# Mutating a minibinder against a Bacteroides SH3 beta-barrel fold protein

Target, an SH3 beta-barrel fold-containing protein from Bacteroides: MKKQRKISLGKQEEWRNKRAKHIVFEKEYTETCAAWMVKRIEALIDYMQYGHAVIAYYKQDGTFCLVRATLRHYETDFGQPYDADKMYTTLVYQDVELQRWNTFRIENFLEWKPVV

Starting design, a 94-residue minibinder: QIKIIKETPEELEYSKKILIEKLKDLIEFVRKDESLRKYAEEMDEEKKELEEAKSILEIIKILKEKFGGRKNKEVKFRVKTIIAEAYFLLAELQ

The site spanned a helix, several strands and nearby loops of the target, and the binder met it with its fourth helix. Binder Phe77 lay against target Tyr29, Cys33, Trp36, Met37 and Leu110. Farther along, binder Phe88 rested on target Val54, Ala56, Leu66 and residues 111 to 113, while binder Glu85 formed a salt bridge with target Lys113.

Every structure and binding outcome described here was computed, not measured. Each design was made from, and compared with, the best one so far, called the working design.

## Design 1: E74Q and A84M

E74Q with A84M was predicted to impair binding severely. Both sites lay in helix 4, where Glu74 had grazed target Thr30 and Ala84 had sat against target Phe64 and Leu110. The mutant could not be placed reliably on the target. Methionine may have been too large for alanine's space, but the lost charge at 74 could also have mattered.

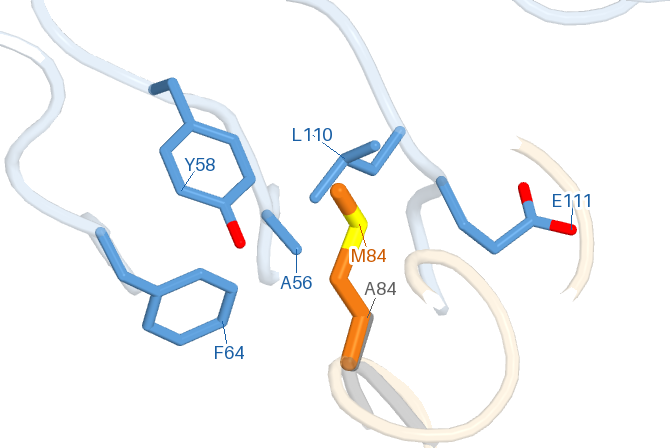
A84M laid onto the earlier pose, with the old side chain gray, the new one orange, and target residues including Phe64 and Leu110 blue. Each close-up shows one of several predicted models, with close polar atoms joined by dashes; the text goes by what most predictions agree on, which may be fewer bonds.

## Design 2: E74S and F77Y

The E74S and F77Y double mutant was a far poorer predicted binder, with no dependable docking arrangement. Tyrosine added a hydroxyl to a ring that had been surrounded by target Tyr29, Cys33, Trp36, Met37 and Leu110, possibly crowding it. Serine shortened and neutralized position 74, and the two effects could not be separated.

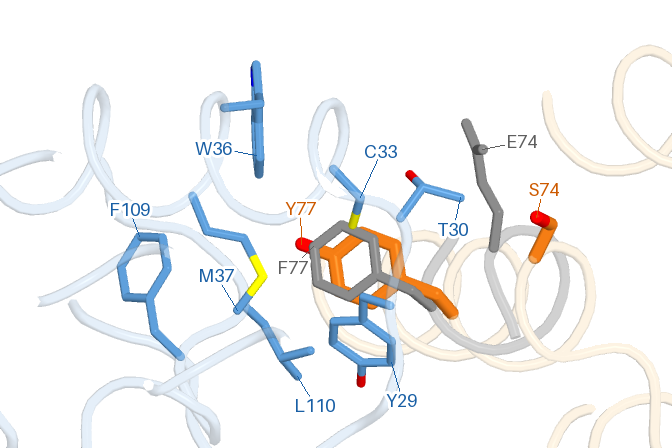
F77Y and E74S with target Tyr29, Thr30, Cys33, Trp36, Met37 and Leu110.

## Design 3: K80R and A91V

Together, K80R and A91V were predicted to improve binding. In helix 4, Arg80 lay against target Tyr58 and Leu110 as lysine had, and Val91, like alanine, only brushed target Leu66. Binder Ile2 gained contact with target Val67 and a backbone hydrogen bond to target Glu97, while binder Ala84 lost target Phe64.

Arginine's flat, charged tip may suit the tyrosine ring, although neither mutation was tested alone. Both were carried into the working design.

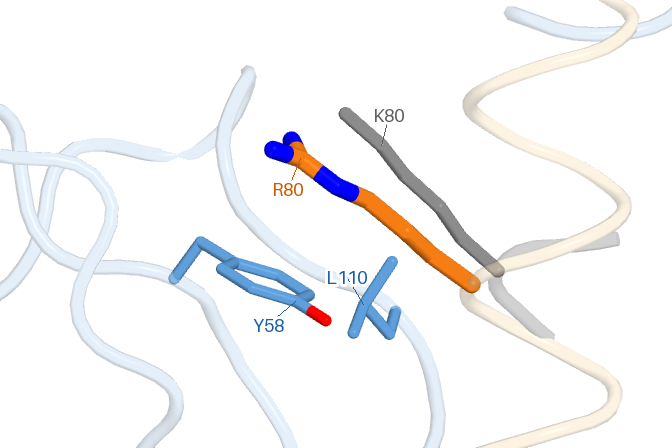
K80R with target Tyr58 and Leu110.

## Design 4: E74I and A84V

Combining E74I and A84V gave a much poorer predicted binder whose position on the target was uncertain. In the working design, Glu74 hydrogen-bonded to the side chain and backbone of target Thr30 and touched target Cys33. Isoleucine's side chain could make no such bonds. Valine added branched bulk where Ala84 met target Leu110, and both new residues are less favorable in a helix.

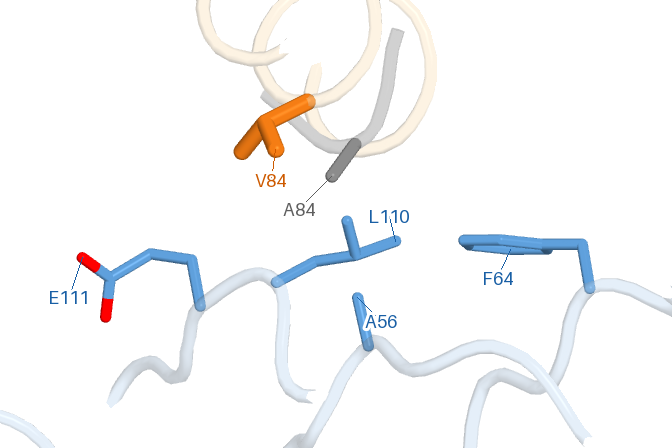
A84V with target Ala56, Phe64, Leu110 and Glu111.

## Design 5: L93E

L93E alone was predicted to impair binding greatly. Leu93, in the binder's C-terminal loop, had rested against target Val54 and Lys113, whereas glutamate made no lasting contact. Binder Glu85 also lost its salt bridge to that lysine, though binder Phe88 gained a backbone hydrogen bond to it. A charged group was probably a poor substitute for leucine beside the nonpolar valine.

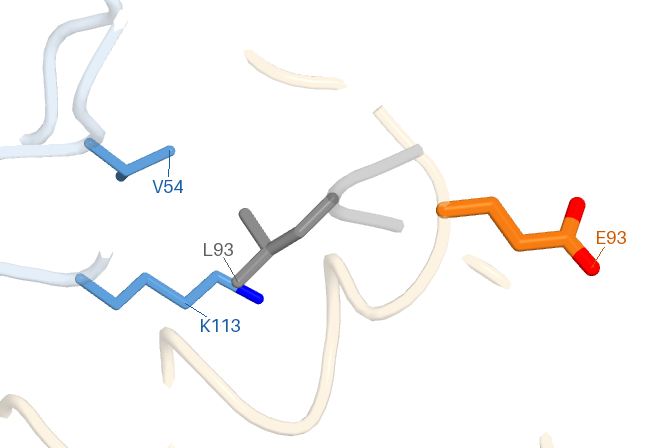
L93E with target Val54 and Lys113.

## Design 6: F88L

F88L made the design a poorer predicted binder. At this helix 4 position, leucine kept most of phenylalanine's neighbors and added a backbone hydrogen bond to target Lys113, but no longer reached target Ala56. Binder Arg80 lost target Leu110, and binder Glu85 came near the like-charged target Glu111. The larger ring seemed to fill this patch more completely.

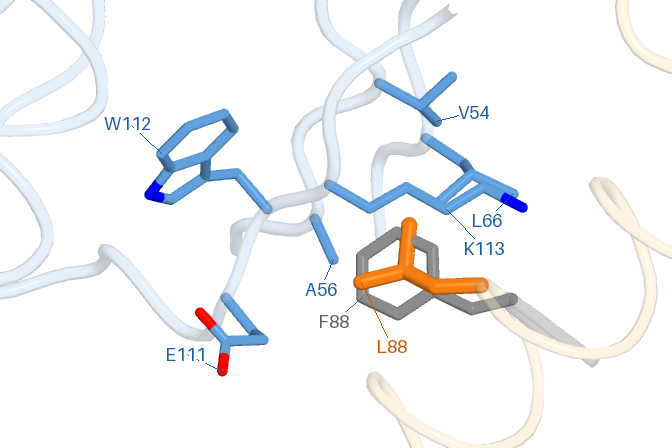
F88L with target Val54, Ala56, Leu66, Glu111, Trp112 and Lys113.

## Design 7: Q1R and L93M

Q1R and L93M, at opposite ends of the chain, were jointly predicted to impair binding. Arg1 touched target Glu97 without forming a salt bridge, and the backbone hydrogen bond made by Gln1 disappeared. Met93 did not maintain leucine's contacts with target Val54 and Lys113, suggesting that nonpolar character alone was not enough there.

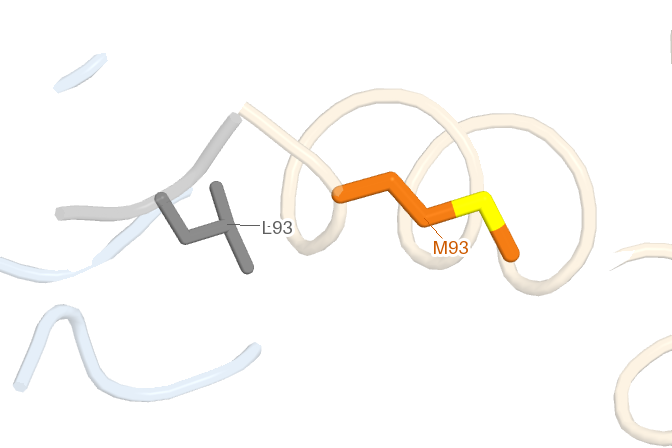
L93M, with the old binder laid onto the new pose and no target residue near enough to draw.

## Design 8: E74F and L93F

With E74F and L93F, the design became a far poorer predicted binder. Neither ring settled against the target, so the hydrogen bonds to target Thr30 and leucine's contacts with target Val54 and Lys113 were all lost. That lysine switched its salt bridge from binder Glu85 to binder Glu92. The added hydrophobic area evidently found no surface to cover.

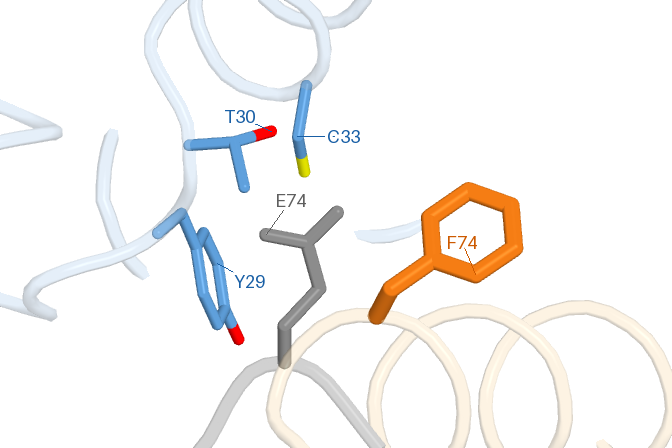
E74F with target Tyr29, Thr30 and Cys33.

## Design 9: R80L and Y87L

The helix 4 pair R80L and Y87L was predicted to impair binding sharply. Leu80 still met target Tyr58 and Leu110, and Leu87 still met target Phe64, so the contacts did not explain the result. Leucine may have covered these aromatic residues less well than the longer arginine and tyrosine had.

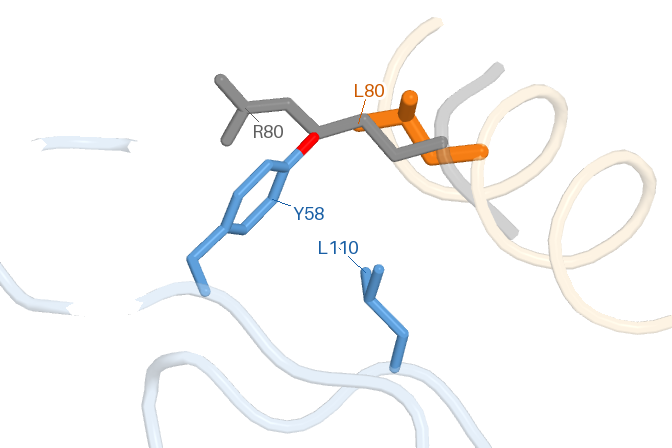
R80L with target Tyr58 and Leu110.

## Design 10: F77H

F77H produced a better predicted binder. Histidine stayed against target Tyr29 and Met37 and added a hydrogen bond to the tyrosine, while giving up target Cys33, Trp36 and Leu110. A compact ring with a polar partner apparently suited this spot better than broader nonpolar contact did. His77 joined the working design.

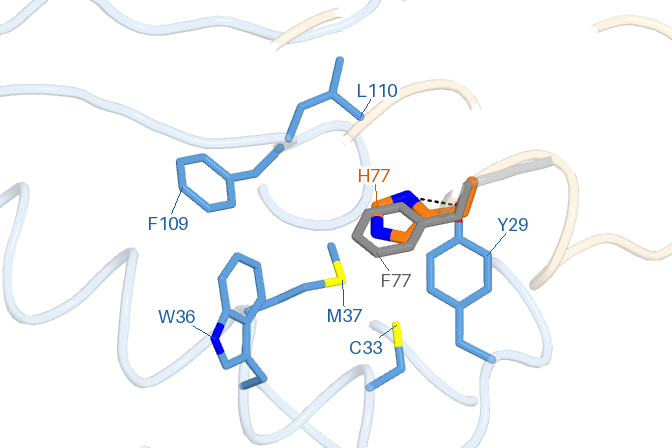
F77H with target Tyr29, Cys33, Trp36, Met37 and Leu110.

## Design 11: H77E and E85D

H77E paired with E85D was predicted to impair binding heavily, and no trustworthy complex emerged. Glutamate replaced the ring beside target Tyr29 and Met37 with a negative charge, which would be costly to bury. Aspartate kept the charge at 85 but shortened its reach toward target Lys113. Either could have been responsible.

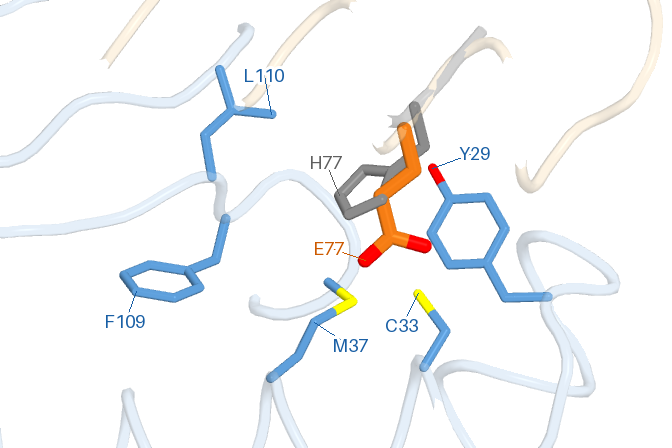
H77E laid onto the earlier pose, with target Tyr29, Cys33, Met37 and Leu110.

## Design 12: L93E

On the His77 background, L93E gave a poorer predicted binder. Leu93 had touched target Val54 and Lys113 and made a backbone hydrogen bond with target Val116; glutamate retained none of this. Binder Glu85 lost its salt bridge and approached target Glu111, suggesting that the disturbance spread from the tail into the helix.

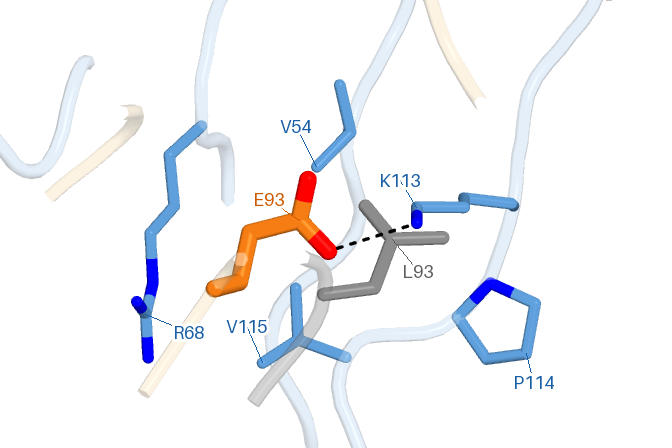
L93E with target Val54, Arg68, Lys113, Pro114 and Val115.

## Design 13: R80Y and Q94Y

R80Y with Q94Y was predicted to impair binding. Tyr80 kept target Tyr58 and Leu110 as neighbors. At the binder's C-terminus, Tyr94 replaced faint contacts to target Val115 and Val116 with a backbone hydrogen bond to target Arg68.

Elsewhere, binder His77 gained target Leu110 as binder Ala84 lost it. Binder Glu85 and Leu93 both let go of target Lys113, and the glutamate drew near target Glu111. These shifts plausibly outweighed the new bond.

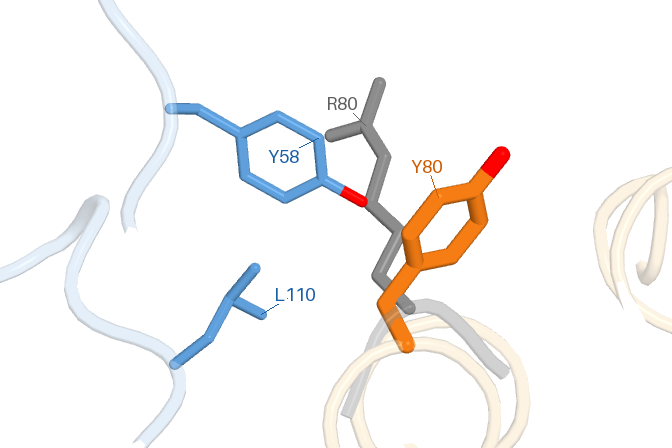
R80Y with target Tyr58 and Leu110.

## Design 14: K73Y and R80V

A much poorer predicted binder resulted from K73Y and R80V, and its binding mode was unresolved. Tyrosine could not replace the salt bridge between Lys73, in helix 4, and target Glu28. Valine offered far less reach than arginine toward target Tyr58 and Leu110. The pair also removed positive charge, but the share of each mutation was unknown.

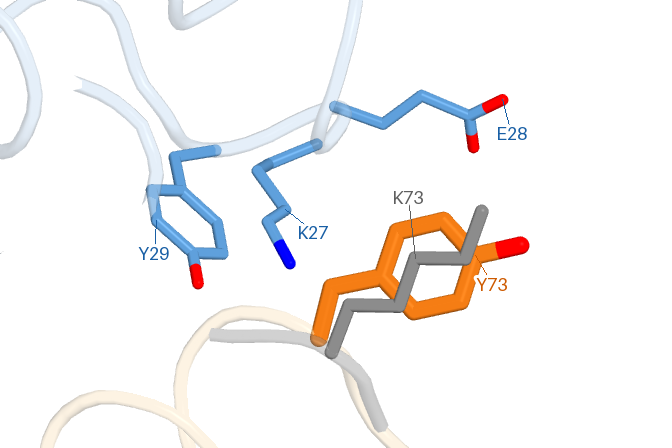
K73Y laid onto the earlier pose, with target Lys27, Glu28 and Tyr29.

## Design 15: I4F and E92K

I4F and E92K together were predicted to improve binding. Neither loop position held a persistent target contact before or after, and binder Leu93 lost its backbone hydrogen bond with target Val116, so the contacts offered no explanation. An effect on the binder's own structure or overall charge was possible. The working design took on both mutations.

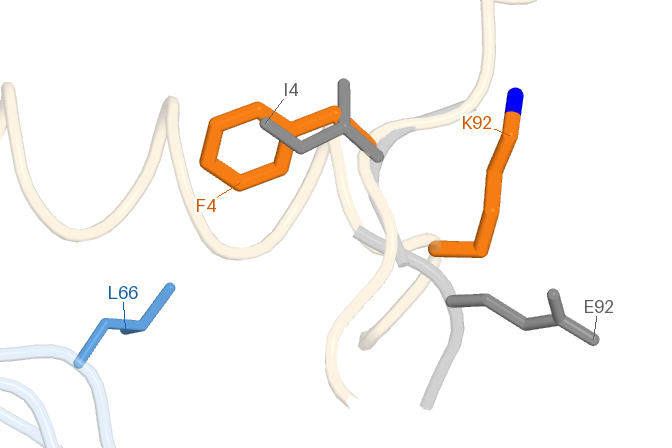
I4F and E92K with target Leu66.

## Design 16: Q1G and L93E

The design carrying Q1G and L93E was a poorer predicted binder. Gly1 only skimmed target Glu97, and binder Ile2 lost its backbone hydrogen bond to that residue, although binder Phe4 gained target Leu66. Glu93 formed a salt bridge with target Lys113, but binder Glu85 lost its own, and leucine's contact with target Val54 was gone. The new ion pair thus appeared to be merely an exchange.

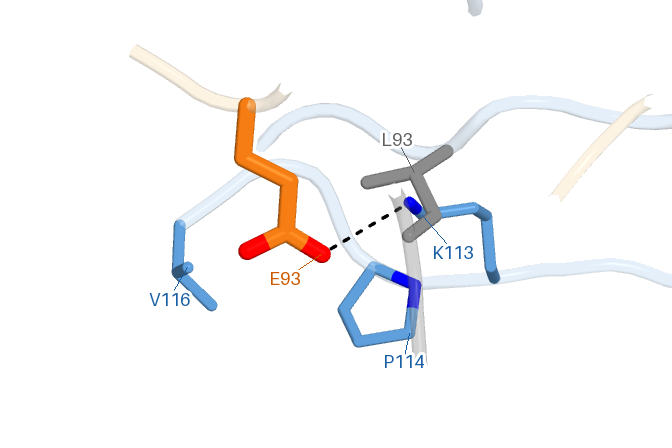
L93E, with the old binder laid onto the new pose, beside target Lys113, Pro114 and Val116.

## Design 17: E74H and R80Y

E74H and R80Y were predicted to impair binding substantially. His74 still touched target Thr30 and Cys33 but lacked glutamate's hydrogen bonds, and Tyr80 kept arginine's neighbors. Binder Ile2, Phe4 and His77 gained target Arg68, Leu66 and Leu110, respectively, while binder Ala84 lost that last residue. The drop exceeded that of the earlier R80Y pair, hinting that the bonds to target Thr30 mattered, though the backgrounds differed.

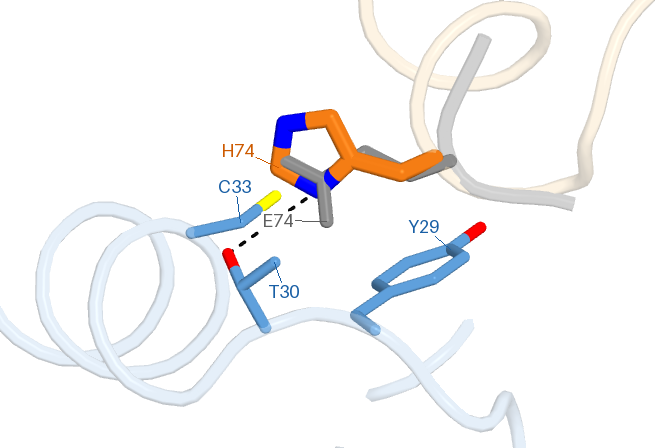
E74H with target Tyr29, Thr30 and Cys33.

## Design 18: L93E

Introduced alone into the current working design, L93E was predicted to impair binding. Glu93 took over the salt bridge to target Lys113 from binder Glu85 and made no contact with target Val54. Binder Phe4 gained target Leu66, but binder Thr81 lost target Leu110. With or without its own salt bridge, glutamate seemed unable to make up for leucine's nonpolar fit.

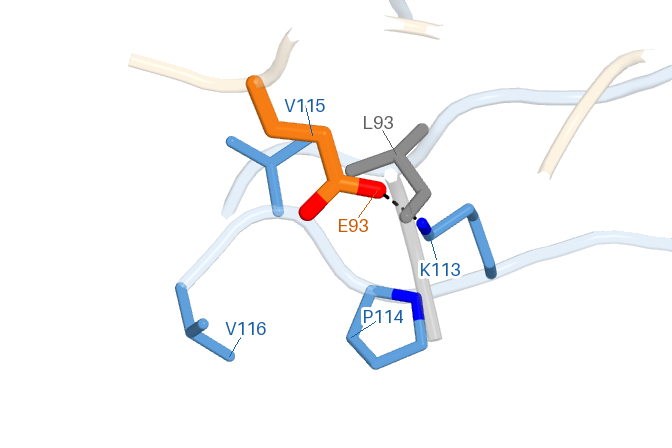
L93E, with the old binder laid onto the new pose, beside target Lys113, Pro114, Val115 and Val116.

## The final design

Design 15 was the best overall, carrying I4F, F77H, K80R, A91V and E92K. It was a far better predicted binder than the start, and its interface was modelled with confidence.

Final sequence: QIKFIKETPEELEYSKKILIEKLKDLIEFVRKDESLRKYAEEMDEEKKELEEAKSILEIIKILKEKFGGRKNKEVKHRVRTIIAEAYFLLVKLQ

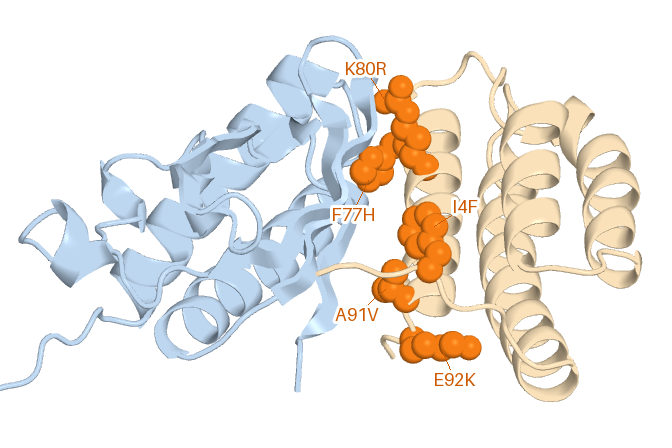
The final complex, with the target pale blue, the binder pale orange and the side chains that differ from the start as orange spheres.

## What the target wants from a binder

The predictions favored a helix with polar anchors at one end and nonpolar contacts at the other. Single mutations gave the clearest evidence: histidine at 77 to hydrogen-bond with target Tyr29, phenylalanine at 88 to cover target Val54, Ala56 and Leu66, and leucine at 93, just past the helix, against target Val54 and Lys113.

Paired mutations gave less direct support to glutamate at 74 for target Thr30, lysine at 73 for target Glu28, and glutamate at 85 for target Lys113. They likewise favored arginine at 80 along target Tyr58 and Leu110, a small alanine at 84, and tyrosine at 87 against target Phe64. The binder's N-terminus added contacts around target Val67 and Glu97.

The predictions argued against glutamate at 93 and leucine at 88 and, more tentatively, against replacing Glu74 or Arg80 or enlarging position 84. A new hydrogen bond or salt bridge was best judged alongside the contacts it displaced.